# Reworking a two-helix minibinder against an alphaproteobacterial transporter, one mutant at a time

The surface covered here is a long helical face of the target, lined with small and greasy side chains (alanine, leucine, threonine, valine) and edged with arginines and a few glutamates. A 67-residue minibinder lies along it with two helices. A surface like this offers shallow pockets for nonpolar side chains in the middle and charge partners along the rim.

The target is a transporter from Alphaproteobacteria, and the chain shown may be only one domain of it. Both the structures and the effects on binding described below are calculated, not measured at the bench.

Target sequence: MGGITTPALMVLGHSGVGNSLISSADRLVGTTNTAKDLLGITKSRRRKSERRVLEAEEAADNADLAARQAADLDDLQQRNARTAARIQAQSEIDERRRRRDLRQETGSLRASLGAQGISSADGSGEAVILGRERAAAEARDDAARLDALKLAGLSEEETALKRRNLLDLTRQQERQRLERLARGL

Starting binder sequence: SDEEKQALKAKMIKEFNPMLDRSEAELKRLAELFAASEDDDVTDEVEEKALQIAKDLVSGFIEILAV

Predicted complex (target, then binder):
């Protein structure tokens, strides 16, 4: 019961944060462009603003990259949310099938034991029933572990994208720094 | 944990939005200040503050992405 709700809340939390992040990215780009445009206007009035204009252009470029990175992360998170939902739905279907199959199997075993005069409540009859129940529990646990591994893989993809994005931004900022140095600014 | 990271990211975004609000308002004020004056000291102030706003916003947003 609680396990189904918990994974769904984690996925929905990603979607809500992603929507807010994209909205903030759009405002960031707009606001940094406003600052850049203002510096373009102030530069036209006087001659000494070359460094400030270059730095405003760099900030706008970094805002653009960050906005693209936010969109890429949101796209991945949305795709992963759909994948996690499908994993969860299939797990529920499989669990219902396992429960039905266990009921049918233990019911058939009890009927067969009764026809042989063997009680299913004690002795070897009970051991046969309990063995089937243990096998079903092991199958459920194995399926849960497999699902956990699939979900961890999705989380690993998101972490890898974040690392690549950070590296790309760092590389852009270093290129900007080196360009300023090369131009004497 | 993933839950802690998502909560931290949500909090950072929530705190970033007022910063955007203040920055947008300040840029409007700076544009008006520049339009009203031809003083070089006023122009320096407008340029320095507008550039600092852009840098601070980019830095703040990048921190959110790193979470």
């Amino acid at each position: 019961m609680g396990g189904i709700t918990t994974p769904a809340l984690m996925v929905l939390g990603h979607s809500g944060v992603g929507n807010s992040l994209i909205s903030s990215a759009d405002r960031l780009v707009g606001t940094t462009n406003t600052a850049k445009d203002l510096l373009g206007i102030t530069k036209s009035r006087r001659r000494k603003s070359e460094r400030r204009v270059l730095e405003a252009e760099e900030a706008a470029d970094n805002a653009d990259l960050a906005a693209r990175q936010a969109a890429d992360l949101d796209d991945l998170q949305q795709r992963n949310a759909r994948t996690a939902a499908r994993i969860q739905a299939q797990s529920e279907i499989d669990e219902r099938r396992r429960r039905r199959d266990l009921r049918q199997e233990t019911g058939s075993l009890r009927a067969s034991l009764g026809a042989q005069g063997i009680s299913s409540a004690d002795g070897s009859g009970e051991a046969v029933i309990l063995g089937r129940e243990r096998a079903a529990a092991e199958a459920r646990d194995d399926a849960a572990r497999l699902d956990a591994l699939k979900l961890a893989g999705l989380s690993e993809e998101e972490t890898a994208l974040k690392r690549r994005n950070l590296l790309d931004l760092t590389r852009q900022q270093e290129r900007q720094r080196l360009e300023r140095l090369a131009r004497g600014l | 944990s993933d839950e802690e990271k998502q909560a931290l990211k949500a909090k950072m975004i929530k705190e970033f939005n007022p910063m955007l609000d203040r920055s947008e308002a300040e840029l409007k004020r700076l544009a008006e200040l520049f339009a009203a004056s031809e003083d070089d000291d006023v122009t320096d102030e407008v340029e320095e503050k507008a550039l600092q706003i852009a840098k601070d916003l980019v830095s703040g947003f990048i921190e959110i992405l790193a979470v």

In the starting model, the binder's helix 1 runs from near the target's His14 to Arg45, with Ile13, Leu20, Leu27 and Phe34 facing the target. Helix 2 returns along the same face, with Phe61 and Leu65 over the target's Leu21, Ala66 and Ala70. Charged residues such as Asp44, Glu47 and Glu48 sit near the target's Arg46 and Arg52. Each mutant below is compared with the parent, meaning the best design up to that point.

## A54H

The A54H substitution is predicted to be neutral, so the parent stays as it is. Ala54, in helix 2 of the binder, makes only slight contact with the target's Thr32, Ala35 and Ala59. His54 reaches further and rests against Thr32 and Lys36. The larger ring finds new neighbors, but the binder's Glu47 loses its hydrogen bond to the target's Thr42, which may offset the gain.

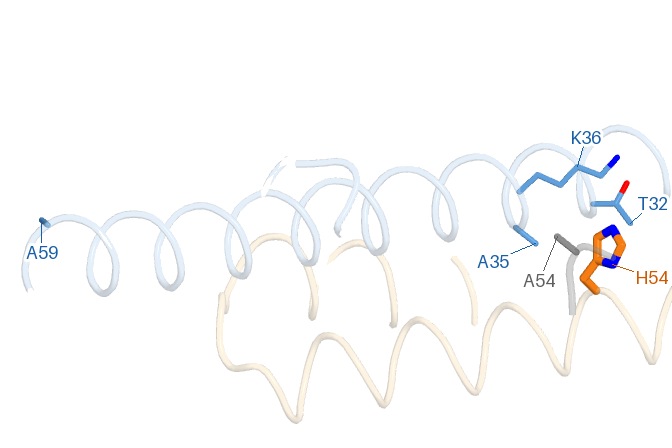
Close-up of A54H, with the old side chain in gray, the new one in orange and the target's Thr32, Ala35, Lys36 and Ala59 in blue. Each close-up shows one of several predicted models, with close polar atoms joined by dashes; the discussion ignores those that don't recur across predictions.

## F61W

This mutant is a far poorer predicted binder, and the parent is kept. Phe61, in helix 2, nestles among the target's Leu21, Ser24, Ala25, Leu28, Ala66 and Ala70. Trp61 keeps the first four neighbors but loses both alanines, and the binder's Leu65 also comes away from Leu21. Both side chains are aromatic, so the likely problem is size: the bulkier indole seems not to fit where the phenyl ring does.

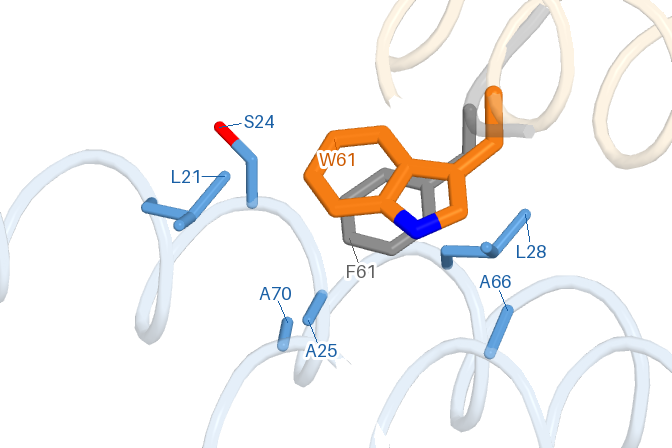
Close-up of F61W with the target's Leu21, Ser24, Ala25, Leu28, Ala66 and Ala70.

## E47R + L51M + F61L + I62V

Together, these four helix 2 substitutions give a poorer predicted binder, and none is carried forward. In the parent, Glu47 pairs with the target's Arg46 and Arg52, Leu51 lies against Arg52, Glu55 and Ala56, Phe61 fills its pocket, and Ile62 touches Leu169. In the mutant, Arg47 meets only Thr42, Met51 only Leu39 and Leu61 only Leu28, while Val62 has no lasting contact. The binder also shifts on the target. Lost charge pairing and lost nonpolar contact both plausibly contribute, but the shares cannot be separated.

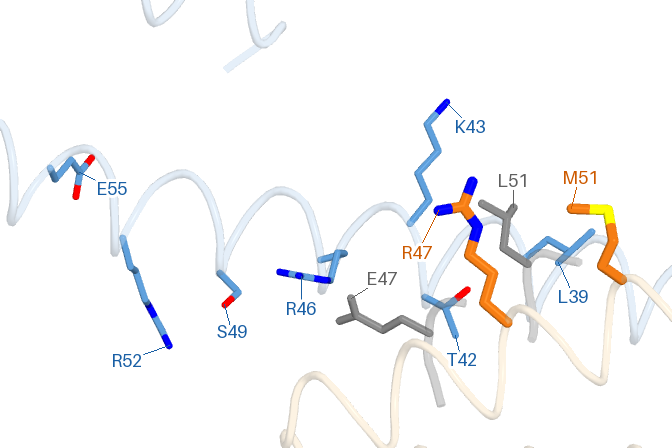
Close-up of E47R and L51M with the target's Leu39, Thr42, Arg46, Ser49, Arg52 and Glu55 among the residues drawn.

## E48Q

E48Q is predicted to be neutral, and the parent is unchanged. Glu48 sits in helix 2 and forms a salt bridge with the target's Arg52. Gln48 is almost the same size but uncharged, and it has only marginal contact with that arginine. The salt bridge therefore appears to add little here, perhaps because the binder's Glu47 also pairs with Arg52.

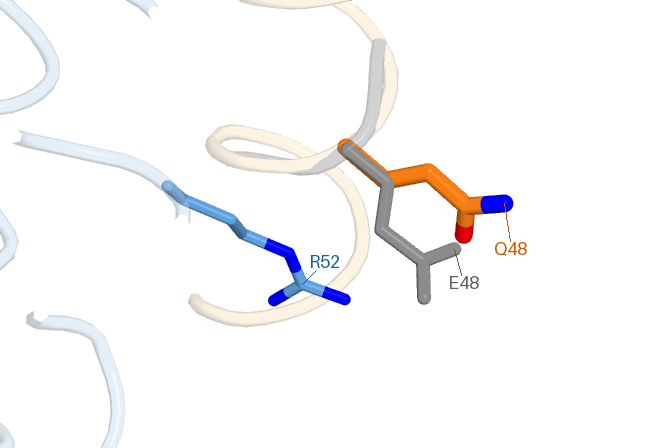
Close-up of E48Q with the target's Arg52.

## Q6L

With Q6L the mutant is a better predicted binder, and it becomes the new parent. Gln6, near the start of helix 1, hydrogen-bonds to the target's His14 and lies against it. Leu6 gives up that bond but settles among Met10, Gly13, His14 and Val17. A nonpolar side chain probably suits this mostly nonpolar patch better than an amide does. The binder's Glu3 also gains contact with Met10, and its Lys9 gains a hydrogen bond to Gln77.

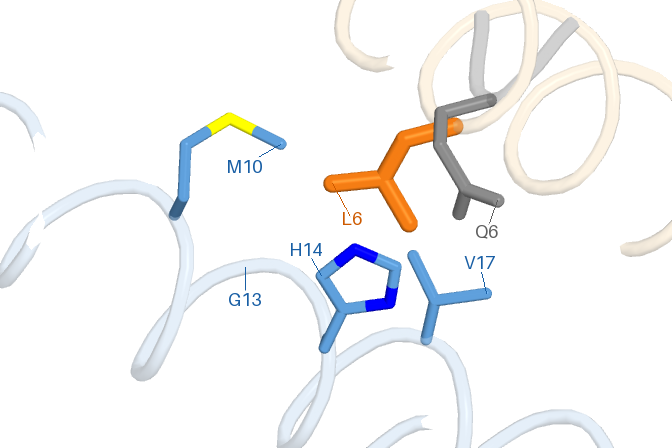
Close-up of Q6L with the target's Met10, Gly13, His14 and Val17.

## E48I

Now on the parent carrying Leu6, E48I is predicted to be deleterious and is dropped. Glu48 again starts in a salt bridge with the target's Arg52. Ile48 still lies against Arg52, but it has no charge or polar group to offer. A greasy side chain beside an arginine is a plausible mismatch, and the contact it retains does not make up for it.

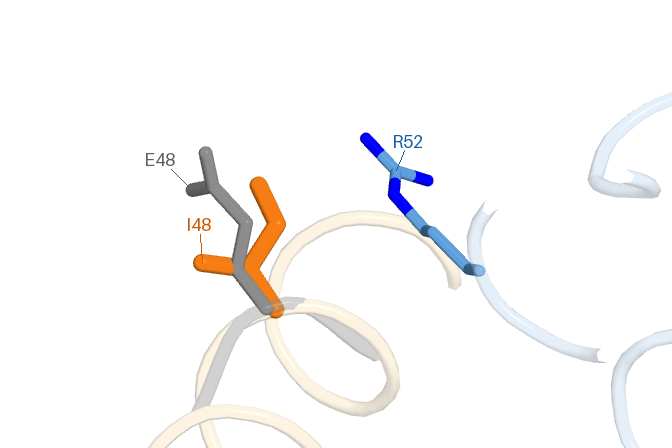
Close-up of E48I with the target's Arg52.

## E48R

This substitution also makes a poorer predicted binder, so Glu48 remains in the parent. Where the glutamate pairs with the target's Arg52, Arg48 places a second positive charge near it. Repulsion between the two is the simplest explanation. Taken with the neutral E48Q, it suggests that losing the negative charge is tolerable at this position, while reversing it is not.

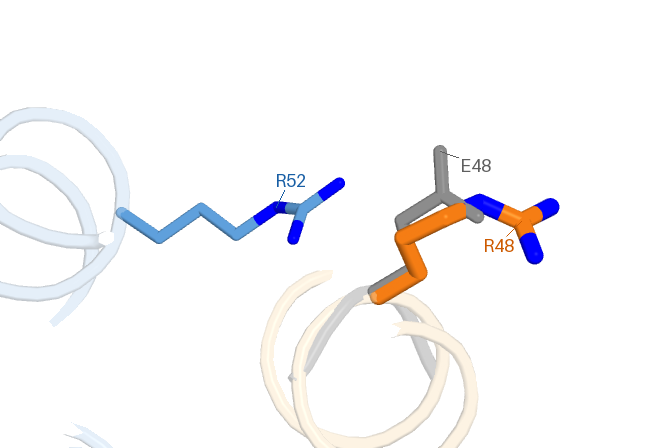
Close-up of E48R with the target's Arg52.

## L6Y

L6Y is predicted to be neutral relative to the parent, which keeps its leucine. Leu6 touches the target's Met10, Gly13, His14 and Val17. The side chain of Tyr6 stays against the last three and hydrogen-bonds to the backbone of Gly13 and His14, but Met10 is lost. Elsewhere, Glu3 leaves Met10 and Lys9 loses its bond to Gln77. Tyrosine's mix of ring and hydroxyl seems to trade one kind of contact for another at about even value.

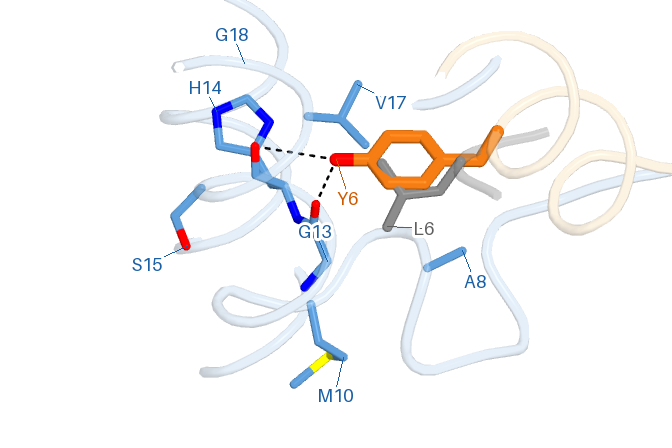
Close-up of L6Y with the target's Met10, Gly13, His14 and Val17 among the residues drawn.

## I13E

The I13E mutant is a poorer predicted binder, and the parent stands. Ile13, in helix 1, sits against the target's Ser20 and Leu21. Glu13 keeps only a faint contact with Ser20 and none with Leu21. Exchanging a nonpolar side chain for a charged one beside a leucine is a likely cost. Nearby, the binder's Leu6 also loses Gly13 and His14, so the damage spreads along the helix.

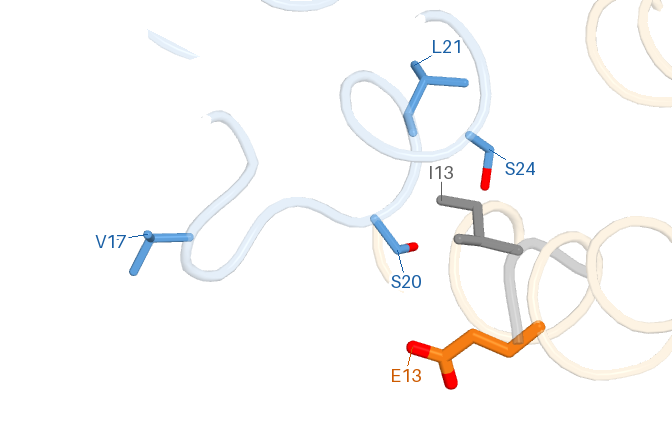
Close-up of I13E with the target's Val17, Ser20, Leu21 and Ser24.

## E24R

E24R is predicted to be beneficial, and Arg24 joins Leu6 in the new parent. Glu24, in helix 1, forms a salt bridge with the target's Arg27 and a hydrogen bond to Thr31. Arg24 loses both, keeps its contact with Thr31, and brings a positive charge close to Arg27. On paper that looks unfavorable, and the contacts do not explain the gain. The binder's Asp21 does still pair with Arg27, which may soften the clash of charges.

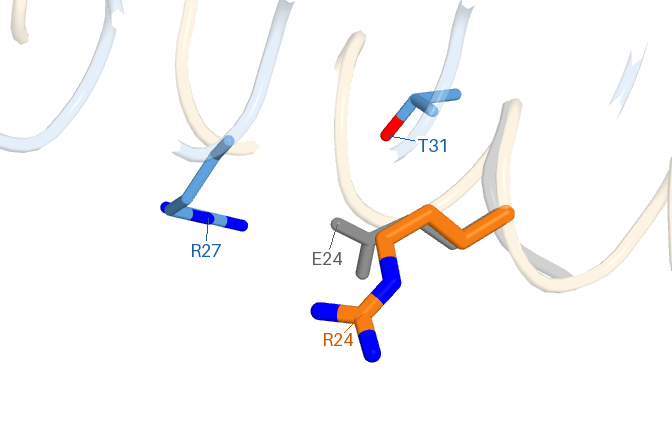
Close-up of E24R with the target's Arg27 and Thr31.

## E3D + L27M + T43A + V46A

This combined mutant is a poorer predicted binder, and all four substitutions are left behind. Asp3 has only slight contact with the target's Met10, where Glu3 rests against it. Met27 keeps Thr34 and Ala35 and adds Thr31. Ala43 loses the threonine's contacts with Thr42 and Arg46, and Ala46 all but loses the valine's contact with Leu38. Three of the four side chains are shortened, so lost contact is a fair inference, though no single change can be blamed.

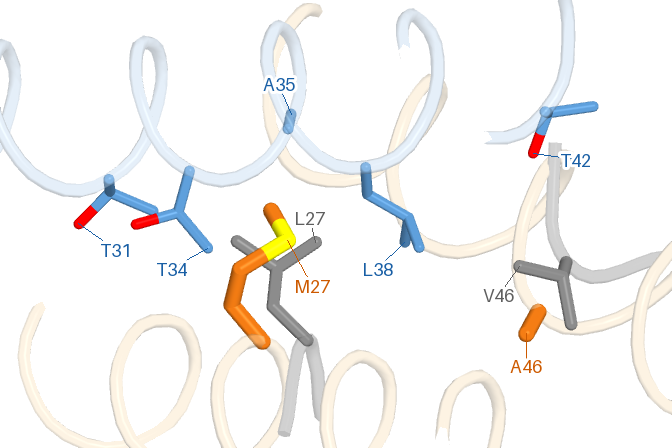
Close-up of L27M and V46A with the target's Thr31, Thr34, Ala35, Leu38 and Thr42.

## L65E

L65E is predicted to be deleterious, and the parent keeps its leucine. Leu65, near the end of helix 2, lies against the target's Leu21, Ala66 and Ala70. The side chain of Glu65 instead hydrogen-bonds to the backbone of Ala70, and the nonpolar contacts are gone. One polar bond is probably poor payment for placing a charge in such greasy surroundings.

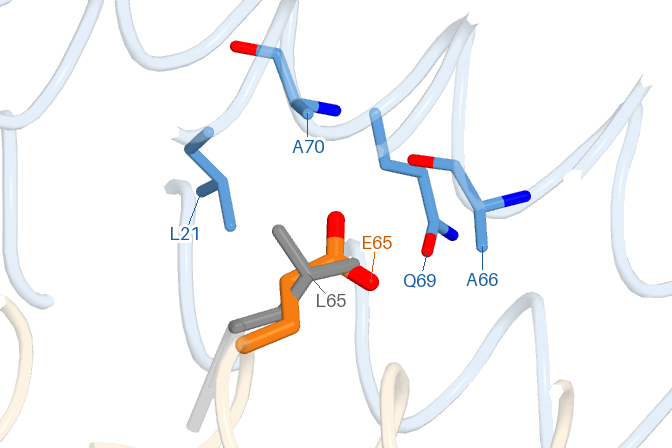
Close-up of L65E with the target's Leu21, Ala66, Gln69 and Ala70.

## E38S + E47S + A50T + G60A

These four substitutions together yield a better predicted binder, and all are carried into the new parent. Residue 38, in the loop, stays at the fringe of the target's Arg45, and residue 60 has no steady target contact before or after. Glu47 gives up its salt bridges with Arg46 and Arg52, while Ser47 hydrogen-bonds to Arg52. Ala50 only grazes Ala35, Leu38 and Leu39, whereas Thr50 lies firmly against all three. That extra contact may help, but the set does not show which change matters.

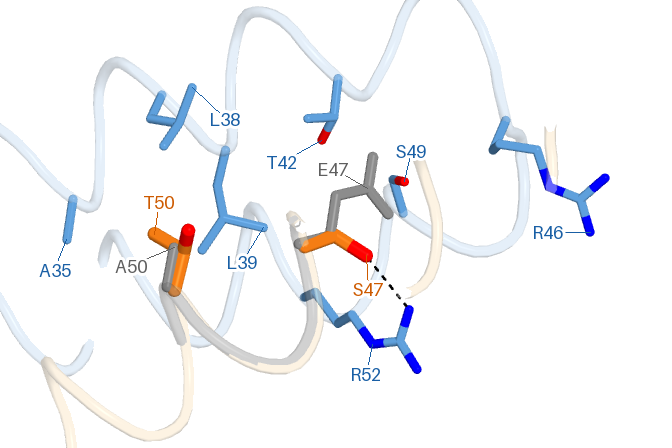
Close-up of E47S and A50T with the target's Ala35, Leu38, Leu39, Thr42, Arg46, Ser49 and Arg52.

## K55R

K55R is predicted to be neutral, so Lys55 stays. In helix 2, Lys55 forms a salt bridge with the target's Glu55 and lies against it. Arg55 keeps the salt bridge but not the closer contact. Since both side chains are positive, the similar result fits a position where the charge matters more than the exact shape.

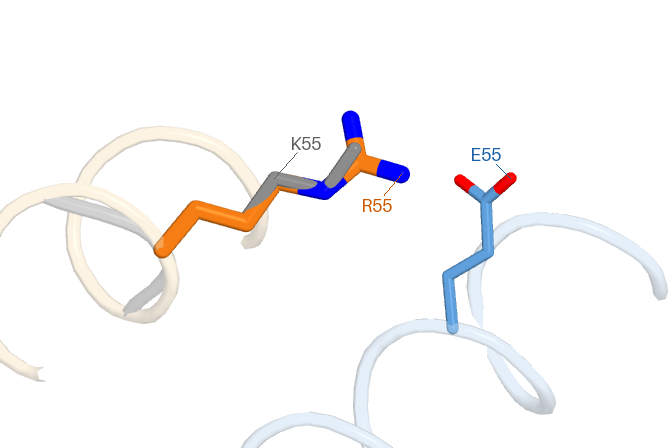
Close-up of K55R with the target's Glu55.

## S47F

This mutant is a far poorer predicted binder, and Ser47 is retained. Ser47 hydrogen-bonds to the target's Arg52. Phe47 loses that bond yet touches Leu39, Arg46, Arg52 and Val53, so a count of neighbors would suggest the opposite result. A large aromatic ring may simply be too bulky and nonpolar between two arginines. The binder's Lys55 also loses its packing against Glu55.

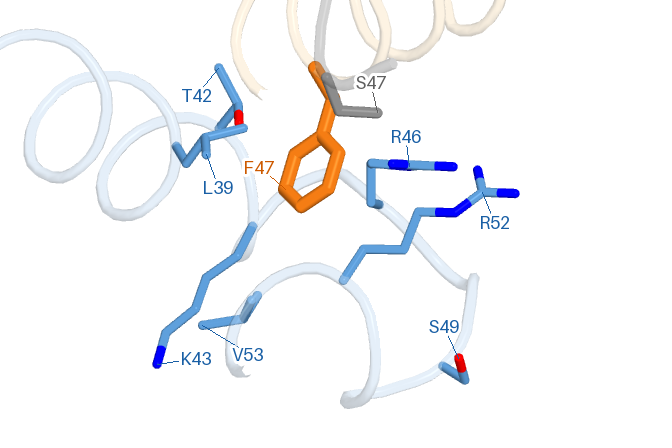
Close-up of S47F with the target's Leu39, Thr42, Arg46, Ser49, Arg52 and Val53 among the residues drawn.

## D44P

D44P is predicted to be strongly deleterious, and the parent is kept. Asp44, in helix 2, forms a salt bridge with the target's Arg46, and its backbone hydrogen-bonds to Arg52. Pro44 merely rests against Arg46, with both of those interactions gone. Proline carries no charge and fits poorly within most helices, so either effect could contribute.

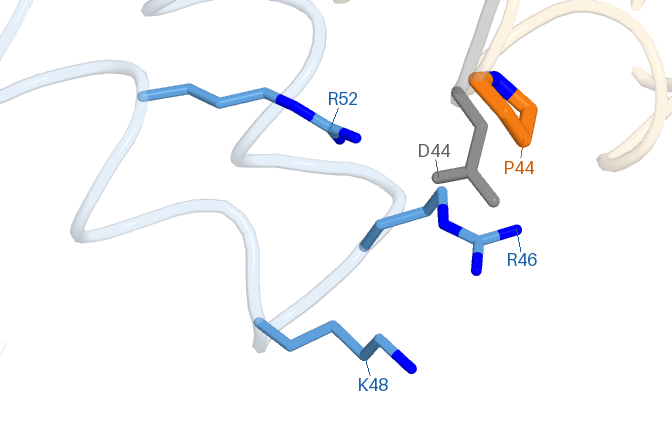
Close-up of D44P with the target's Arg46, Lys48 and Arg52.

## A10V

A10V is predicted to be neutral, and Ala10 remains. In helix 1, Ala10 makes slight contact with the target's Val17, and Val10 does no better. The binder's Asp2 and Glu3 lose their contacts with Met10, while Phe16 gains Leu28 and Val58 gains Asn62. The added bulk seems to buy nothing at this spot.

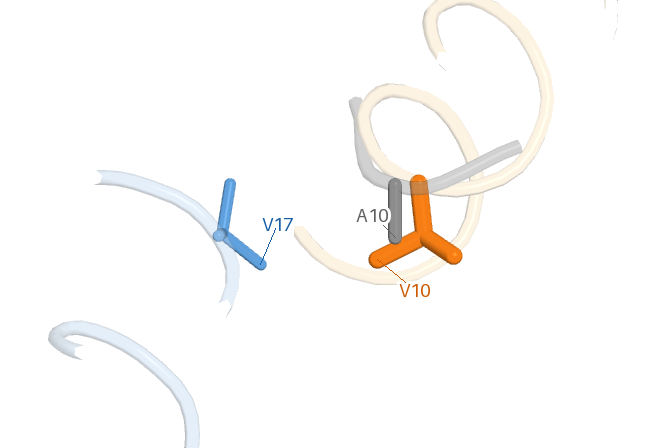
Close-up of A10V with the target's Val17.

## The final design

The best design is the parent left standing after A10V. It carries Q6L + E24R + E38S + E47S + A50T + G60A and is a far better predicted binder than the starting design.

Final binder sequence: SDEEKLALKAKMIKEFNPMLDRSRAELKRLAELFAASSDDDVTDEVSEKTLQIAKDLVSAFIEILAV

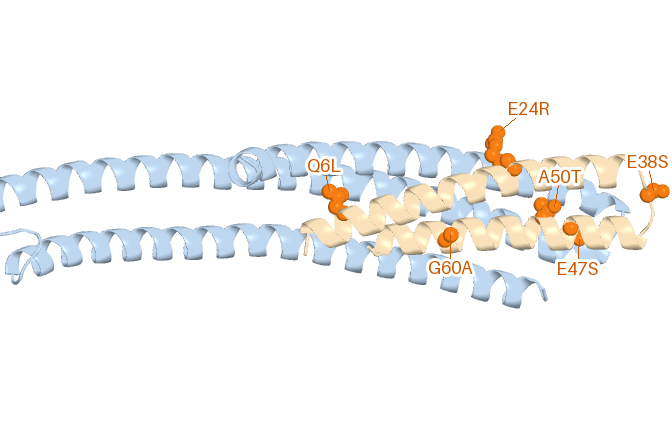
The whole final complex, with the target in pale blue, the binder in pale orange and the side chains that differ from the start as orange spheres.

## What this target wants from a binder

The predictions favor a nonpolar core along both binder helices. Position 61 wants phenylalanine: tryptophan is much worse, and leucine appears only in a poorer combination. Positions 13 and 65 want nonpolar side chains, since glutamate is deleterious at each. Position 6, over the target's Met10, Gly13, His14 and Val17, favors leucine over glutamine, with tyrosine about as good as leucine.

Around the target's Arg46 and Arg52, the needs are more specific. Position 44 is best left as aspartate, and proline should be avoided there. Position 48 accepts glutamate or glutamine but not isoleucine or arginine. Position 47 accepts serine, while phenylalanine is strongly disfavored. Serine's own merit there is unproven, because it arrived with three other changes, and so did threonine at position 50. Position 55 works with either lysine or arginine facing the target's Glu55.

Charge matching is a guide, not a law. Arginine is predicted to hurt at position 48 near Arg52, yet to help at position 24 near Arg27, for reasons the contacts leave open. Positions 10 and 54 tolerate the larger side chains tried without benefit. The broad advice is to keep the greasy center well fitted, avoid burying charge in it, and avoid oversized rings at positions 47 and 61.